A nanobody against the HTH cro/C1-type domain-containing protein from Blautia

Target sequence: MNISDFPNNLRVLRTARGYTQAYMGHKLHIQRQSYCNYENGQRSPSLEITSSIAEILGVDLNTLITAKLPADVLTKEDLAVLEDYLSLPPKAQADIRLQIEQLKMNSAES

Starting nanobody, numbered sequentially along the chain: EVKLVESGGGLVQPGGSLRLSCAASGSIFRPLVMGWYRQTPGKQRDLVADIHVDGIAFYGDSVKGRFTISRDNTKNTVYLQMNSLKPEDTAVYYCYGEGLTGTQYWGQGTQVTVSS

The predicted pose of the binder on its target:
Amino acid sequence: MNISDFPNNLRVLRTARGYTQAYMGHKLHIQRQSYCNYENGQRSPSLEITSSIAEILGVDLNTLITAKLPADVLTKEDLAVLEDYLSLPPKAQADIRLQIEQLKMNSAES
Amino acid sequence: EVKLVESGGGLVQPGGSLRLSCAASGSIFRPLVMGWYRQTPGKQRDLVADIHVDGIAFYGDSVKGRFTISRDNTKNTVYLQMNSLKPEDTAVYYCYGEGLTGTQYWGQGTQVTVSS
Repeated sequence: MNISDFPNNLRVLRTARGYTQAYMGHKLHIQRQSYCNYENGQRSPSLEITSSIAEILGVDLNTLITAKLPADVLTKEDLAVLEDYLSLPPKAQADIRLQIEQLKMNSAES
Repeated sequence: EVKLVESGGGLVQPGGSLRLSCAASGSIFRPLVMGWYRQTPGKQRDLVADIHVDGIAFYGDSVKGRFTISRDNTKNTVYLQMNSLKPEDTAVYYCYGEGLTGTQYWGQGTQVTVSS
């Protein structure tokens, strides 16, 4: 088992869900900085906390621990776009989703 | 660039109330979380309260039931209503924001002093 993969798995899965580190801390009933230290590899969570993280992220515990997710599956630019989208009102989010769907259909025609 | 600007601090008697405001200005805003930390000299900043863009709020234990945080997303502004103030609430209050990547934004701080 490569323990160094676990902090990266946390970061990739959390950001893919659109969760902030503060949100994870609140759901786990720990300080935001304590959660941040799990992602930085400075502290290992207990089995109980790790199981709670798996539930919050919607993955099974074995996947969370053993996955080898690429560190750059989402680029910095991808994360910036996601953050912009999440900060918009729901109506604007819906409009963007419709535009994305239209562009996908146009691309399929070529 | 996000800039956080606090207002509303000051001197108040025990049992009194204050309302803090913090507006994100400039090219707005990515803080999916906005809120307040406070700091007394020689101590680390402690979470007072924060609130997500969806309106879900969290409070530190020492202020729960006395303080209320709210957020106006159309103005990108967060408010902290502080009631039943105690001398222990005396601190510099910092507006705080956090984005998806873990980027933190901090205001300059505003002094709140509770004394008779």

Nothing was measured at the bench: all structures and effects on binding were computed.

1. With His52 to Ser in CDR2, the nanobody was, by the model's reckoning, a much weaker binder than the starting design, which remained the reference. His52 had rested against the target's Tyr23, and with serine the nanobody could not be placed reliably. A side chain that short may have been unable to cover the tyrosine ring.

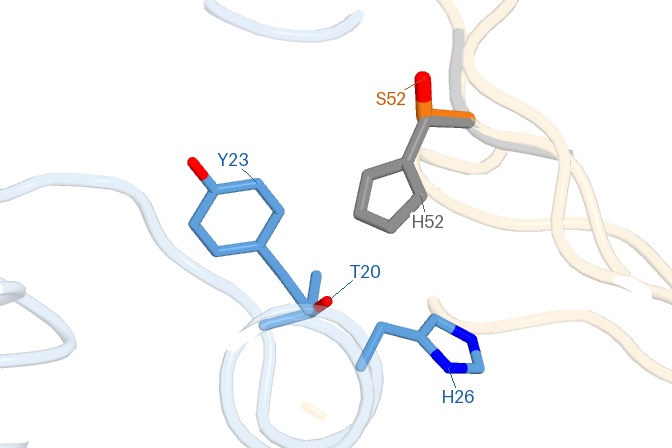
His52 to Ser laid onto the earlier pose near target Thr20, Tyr23 and His26, with the old side chain gray, the new one orange and the target's residues blue. In every panel, a dashed line is a polar contact in that particular model; the description keeps to bonds found in a majority of the models.

2. Phe29 to Ser in CDR1 appeared beneficial to predicted binding, and this variant became the reference. The phenylalanine had leaned on the target's Ser87, whereas the serine only grazed its Asp84. A small polar residue may have suited this polar stretch of helix better, though the contacts alone did not explain the gain.

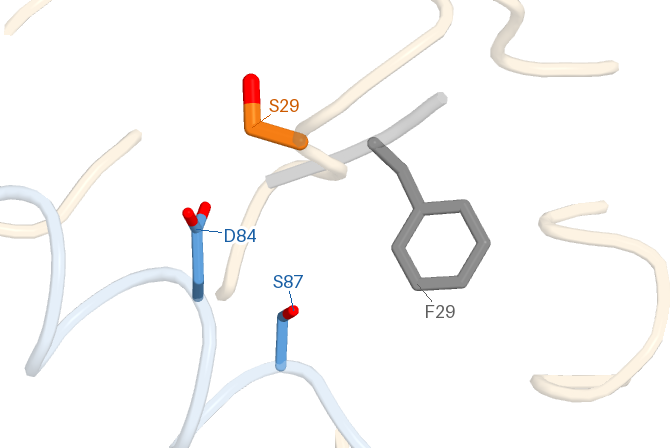
Phe29 to Ser, with target Asp84 and Ser87.

3. Arg30 to Ser, Phe58 to Val and Tyr96 to Arg together amounted to a predicted downgrade, and were dropped. Arg30 had hydrogen-bonded to the backbone of the target's Ser87, a residue the serine hardly reached. Val58 still met the target's His26, but the nanobody's unchanged Asp50 lost its hydrogen bond to that histidine. Arg96 brought a positive charge close to the target's Arg32. Lost bonds and charge repulsion were both plausible costs, and the blame could not be divided.

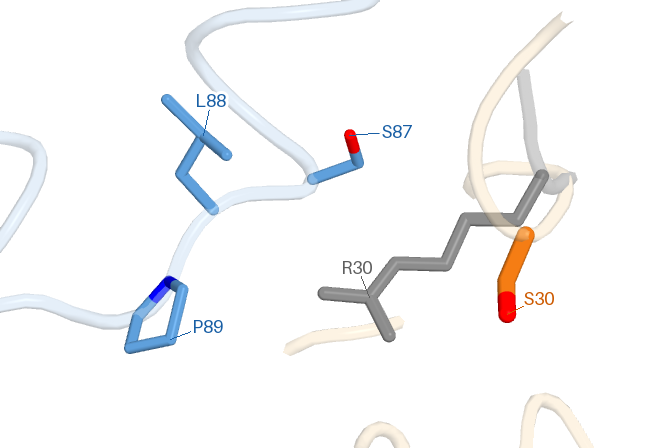
Arg30 to Ser, with target Ser87, Leu88 and Pro89.

4. The Val33 to Met variant, changed in CDR1, probably bound about as strongly as the reference, according to the model, and was not adopted. Methionine kept the valine's contacts with target Thr20 and Ala22 and reached on to Tyr23. Small shifts in CDR3, including the loss of Leu100's contact with target Thr15, may have offset the extra reach.

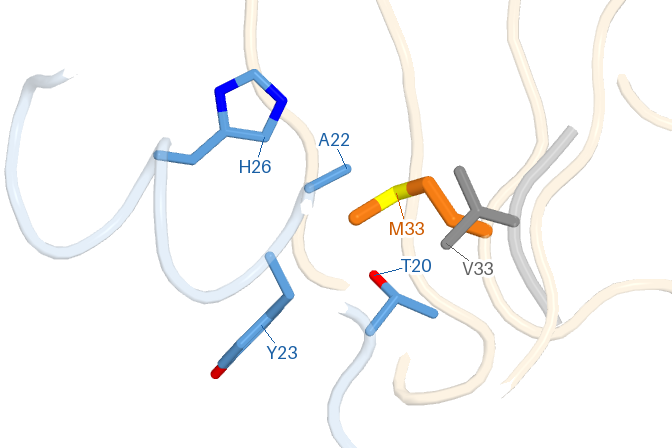
Val33 to Met, with target Thr20, Ala22, Tyr23 and His26.

5. Asp50 to Asn, Glu98 to Trp and Gly99 to Thr gave a far weaker predicted binder, and the reference stood. Asp50 had hydrogen-bonded to the target's His26. Glu98, in CDR3, had formed a salt bridge with the target's Arg32 and hydrogen bonds to the backbone of its Gln21 and Ala22, while Gly99 lay lightly against target Thr20 and Glu83. No dependable binding mode emerged. Removing two acidic anchors while adding bulk was a likely cause, but no replacement was isolated.

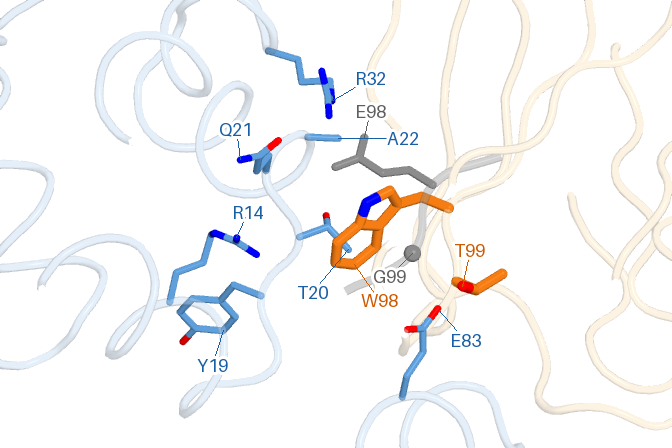
Glu98 to Trp and Gly99 to Thr laid onto the earlier pose, with target Arg14, Tyr19, Thr20, Gln21, Ala22, Arg32 and Glu83.

6. Asp50 to Asn with Leu100 to Glu appeared severely detrimental to modelled binding, and the pair was discarded. Leu100 of CDR3 had nestled among the target's Thr15, Gly18, Tyr19, Leu82 and Glu83, its backbone hydrogen-bonded to target Arg14 and Glu83. The variant's position on the target was uncertain. A carboxylate would be costly to bury in that niche, next to another acid, although Asn50 may also have weakened the bond to target His26.

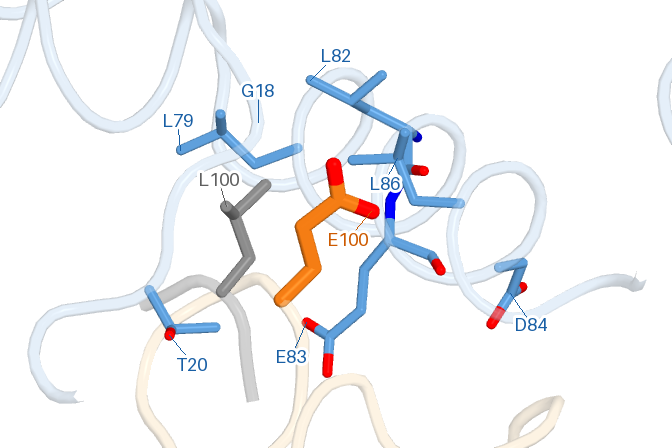
Leu100 to Glu laid onto the earlier pose, with target Gly18, Thr20, Leu79, Leu82, Glu83, Asp84 and Leu86.

7. Arg30 to Tyr and Leu32 to Tyr, both in CDR1, made for a large predicted downgrade and were not kept. The nanobody's Leu32 had fitted against target Thr20, Glu83, Leu86 and Ser87, and Arg30 had bonded to the backbone of that serine. The model found no convincing placement for the variant. Either ring might have crowded the target's helix, or the arginine's bond might have been missed.

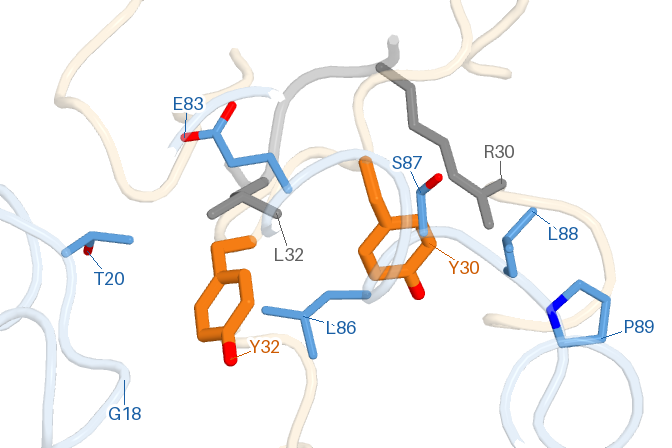
Leu32 to Tyr and Arg30 to Tyr, with target Gly18, Thr20, Glu83, Leu86, Ser87, Leu88 and Pro89.

8. The Glu98 to Gln variant was expected to bind much less strongly, leaving the reference unchanged. Glutamine has nearly the shape of glutamate and can still form hydrogen bonds, yet no reliable complex was obtained. This pointed to the negative charge, which had paired with the target's Arg32 and probably strengthened the bonds to the backbone of its Gln21 and Ala22.

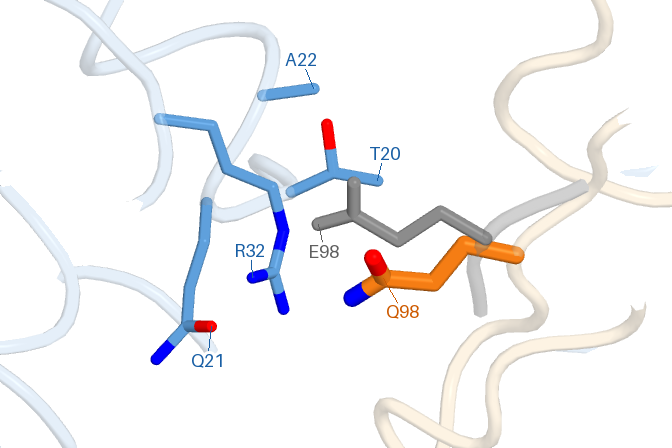
Glu98 to Gln laid onto the earlier pose, with target Thr20, Gln21, Ala22 and Arg32.

9. By the model's reckoning, Gly99 to Tyr with Leu100 to Phe produced a far weaker binder, which was set aside. Two aromatic rings replaced a glycine skimming target Thr20 and Glu83 and a leucine seated between the target's Gly18–Tyr19 loop and its Leu82 helix. The binding mode became uncertain. Phenylalanine preserved the hydrophobic character, so excess bulk at one or both positions was the likelier problem.

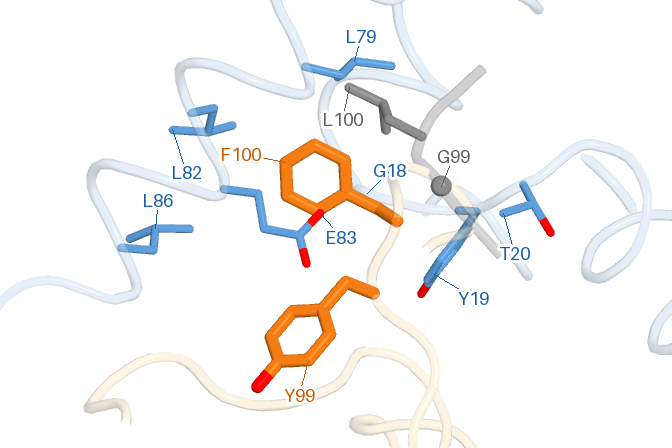
Leu100 to Phe and Gly99 to Tyr, with target Gly18, Tyr19, Thr20, Leu79, Leu82, Glu83 and Leu86.

10. Val33 to Met combined with His52 to Tyr appeared to benefit predicted binding, and both entered the new reference. In the previous reference, His52 had no longer held a steady contact. Tyr52 lay against the target's Tyr23 and hydrogen-bonded to the backbone of its Gly18, while the nanobody's Met33 and Phe58 also met Tyr23. Since Met33 alone had been neutral in variant 4, the gain probably came from the tyrosine's ring and hydroxyl, perhaps helped by the methionine.

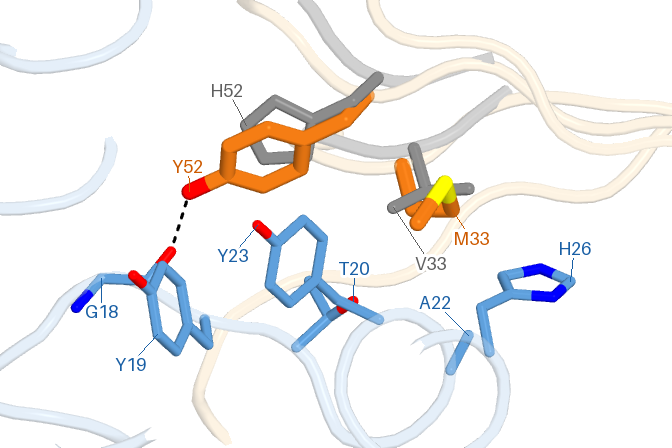
Val33 to Met and His52 to Tyr, with target Gly18, Tyr19, Thr20, Ala22, Tyr23 and His26.

11. Glu98 to Ile was a steep downgrade in the predictions and went no further. Isoleucine could offer neither the salt bridge to target Arg32 nor the hydrogen bonds to the backbone of target Gln21 and Ala22, and the nanobody found no settled position. Read alongside the glutamine variant, this suggested that filling the space was no substitute for the carboxylate.

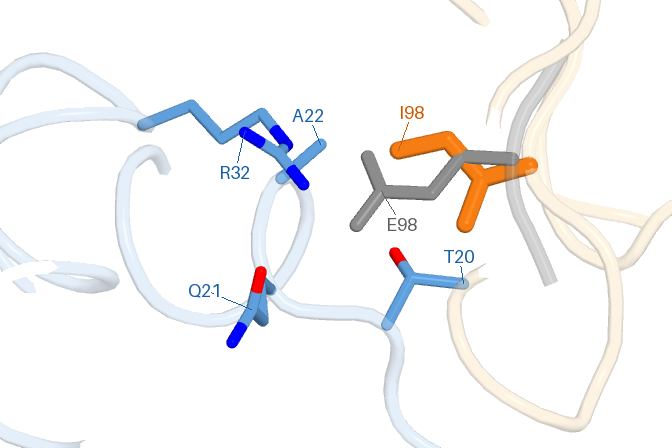
Glu98 to Ile laid onto the earlier pose, with target Thr20, Gln21, Ala22 and Arg32.

12. The Leu100 to Asp variant probably bound far less strongly, the model indicated, so leucine stayed. Its contacts in the reference now included the target's Leu79 as well as Leu82, and with aspartate no trustworthy complex was found. Aspartate could in principle make the same backbone hydrogen bonds, so this single replacement implicated the side chain: nonpolar surface was lost and a negative charge arrived near target Glu83.

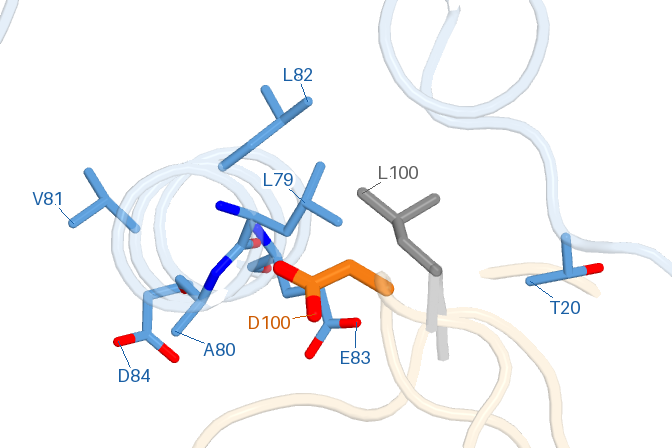
Leu100 to Asp laid onto the earlier pose, with target Thr20, Leu79, Ala80, Val81, Leu82, Glu83 and Asp84.

13. Tyr52 to Glu made a much weaker binder than the reference in the calculations, and was not retained. The variant could not be positioned with any certainty. Glutamate had no ring to set against the target's Tyr23 and no hydroxyl to offer the backbone of its Gly18. Together with the serine result, this suggested that position 52 needed an aromatic side chain.

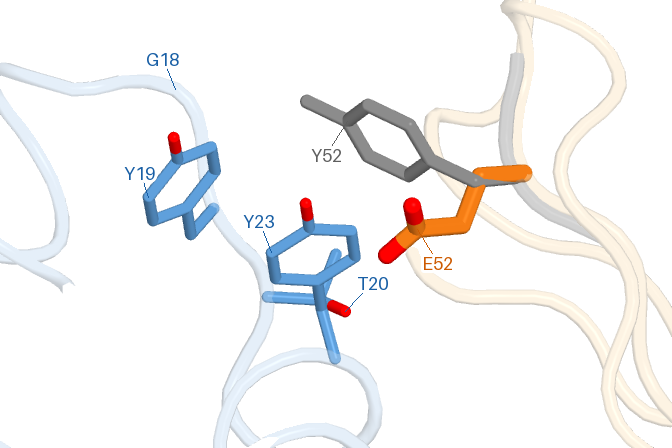
Tyr52 to Glu laid onto the earlier pose, with target Gly18, Tyr19, Thr20 and Tyr23.

14. Met33 to Ile with Gly99 to Thr appeared highly detrimental to computed binding, and the reference was kept. Met33 had spanned target Thr20, Ala22 and Tyr23, and Gly99 had brushed the same Thr20. No clear binding mode remained. Both new side chains branch close to the backbone, but valine, similarly branched, had been tolerated at 33. That made Thr99 the more likely culprit, although it was never tested alone.

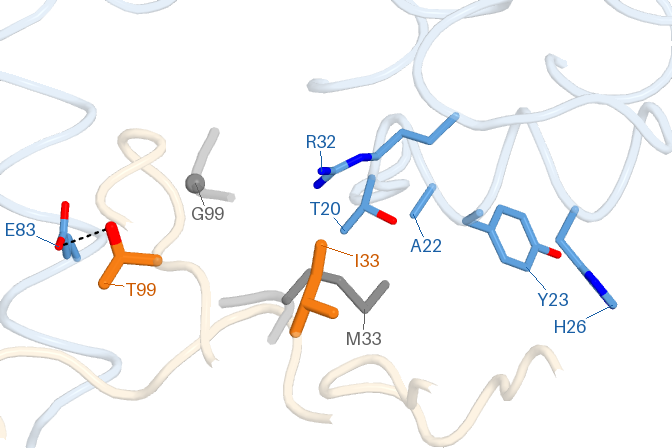
Met33 to Ile and Gly99 to Thr, with target Thr20, Ala22, Tyr23, His26, Arg32 and Glu83.

15. Ile56 to Thr, Gly99 to Asn and Thr101 to Ser were together a predicted upgrade, and all three passed into the reference. Thr56, in CDR2, gave up the isoleucine's faint contact with target Tyr23. In CDR3, Asn99 grazed target Thr20 and Glu83 as glycine had, and Ser101 stayed near Glu83 but no longer reached the target's Leu79. These marginal contacts did not account for the improvement or single out a replacement. The variant did show that position 99 could accept a side chain.

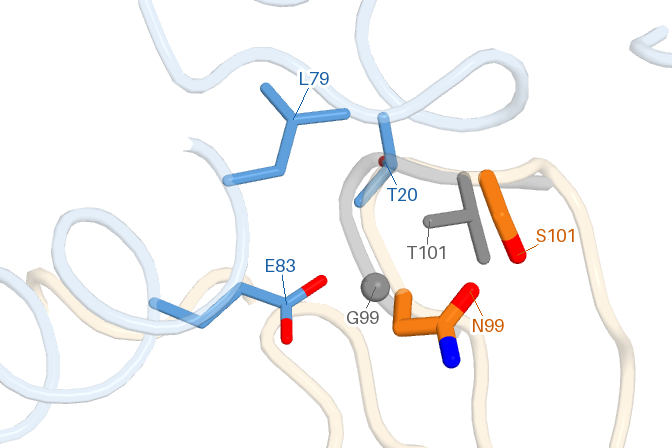
Gly99 to Asn and Thr101 to Ser, with target Thr20, Leu79 and Glu83.

16. The variant carrying Ser29 to Asn and Thr103 to Pro was expected to bind about as strongly as the reference, and did not displace it. Asn29 skimmed target Ala80, Glu83 and Asp84 just as serine had, and neither residue at 103 held a steady contact. The hydrogen bonds from the nanobody's Glu98 to target Gln21 and from its Gly102 to target Arg32 disappeared, perhaps because proline adjusted CDR3, with no evident net cost.

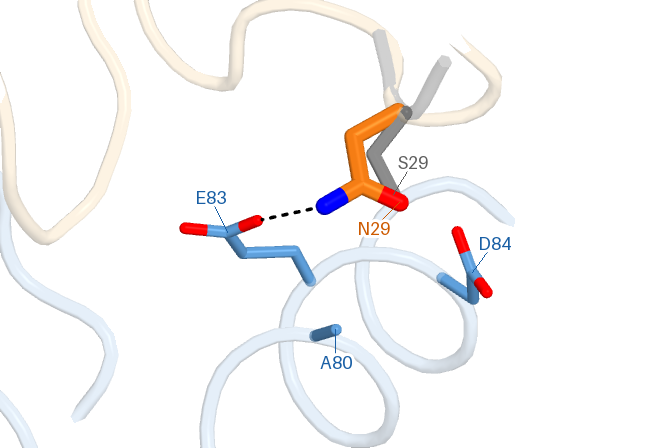
Ser29 to Asn, with target Ala80, Glu83 and Asp84.

17. By the model's reckoning, the Gly102 to Lys variant was a far weaker binder, and glycine was kept. The backbone of this CDR3 glycine had hydrogen-bonded to the target's Arg32, and with lysine no credible placement was found. Since variant 16 had lost that bond without apparent harm, crowding, a changed loop shape or repulsion from the arginine seemed better explanations.

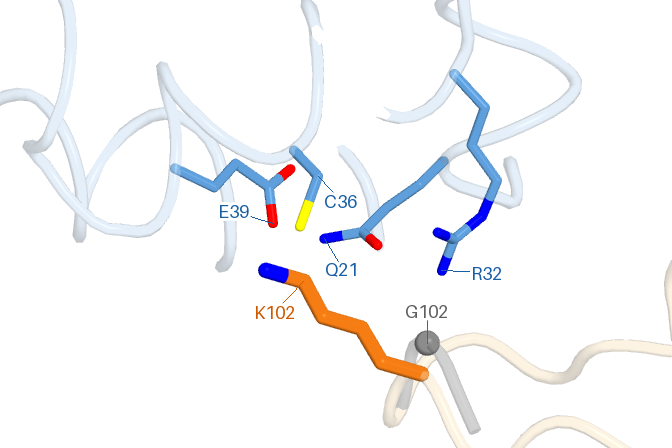
Gly102 to Lys laid onto the earlier pose, with target Gln21, Arg32, Cys36 and Glu39.

The best design overall was variant 15, carrying Ser29, Met33, Tyr52, Thr56, Asn99 and Ser101. It was predicted to bind far better than the starting nanobody, and its interface was modelled with confidence.

Final sequence: EVKLVESGGGLVQPGGSLRLSCAASGSISRPLMMGWYRQTPGKQRDLVADIYVDGTAFYGDSVKGRFTISRDNTKNTVYLQMNSLKPEDTAVYYCYGENLSGTQYWGQGTQVTVSS

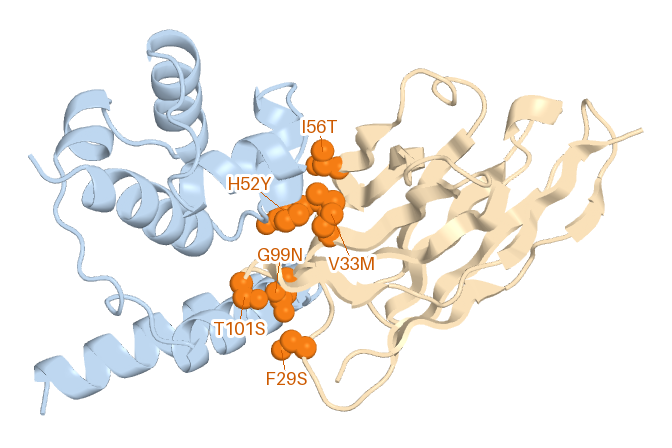
The final complex, with the target pale blue, the nanobody pale orange and the side chains that differ from the start as orange spheres.

The predictions favored a binder built around three positions, each of which was sensitive to a single replacement. Position 98 called for glutamate, paired with the target's Arg32 and bonded to the backbone of its Gln21 and Ala22. Position 100 called for leucine, between the target's Gly18–Tyr19 loop and its Leu79 and Leu82. Position 52 called for an aromatic residue, with tyrosine best able to cover target Tyr23 and reach the Gly18 backbone.

Around these, the models favored glycine at 102, a small polar residue at 29, and glycine or asparagine at 99. Either valine or methionine served at 33, though only methionine was tried alongside Tyr52. The nanobody's Asp50 and Phe58 against target His26, and its Arg30 and Leu32 against the helix bearing target Leu86 and Ser87, seemed worth keeping, but were only changed in combinations.

The clearest things to avoid, as predicted, were removing the charge at 98, putting an acid at 100 or 52, shrinking 52 to serine and placing lysine at 102. Combined replacements also cautioned against arginine at 96 near the target's Arg32, threonine at 99, and aromatic pairs at 30 and 32 or at 99 and 100.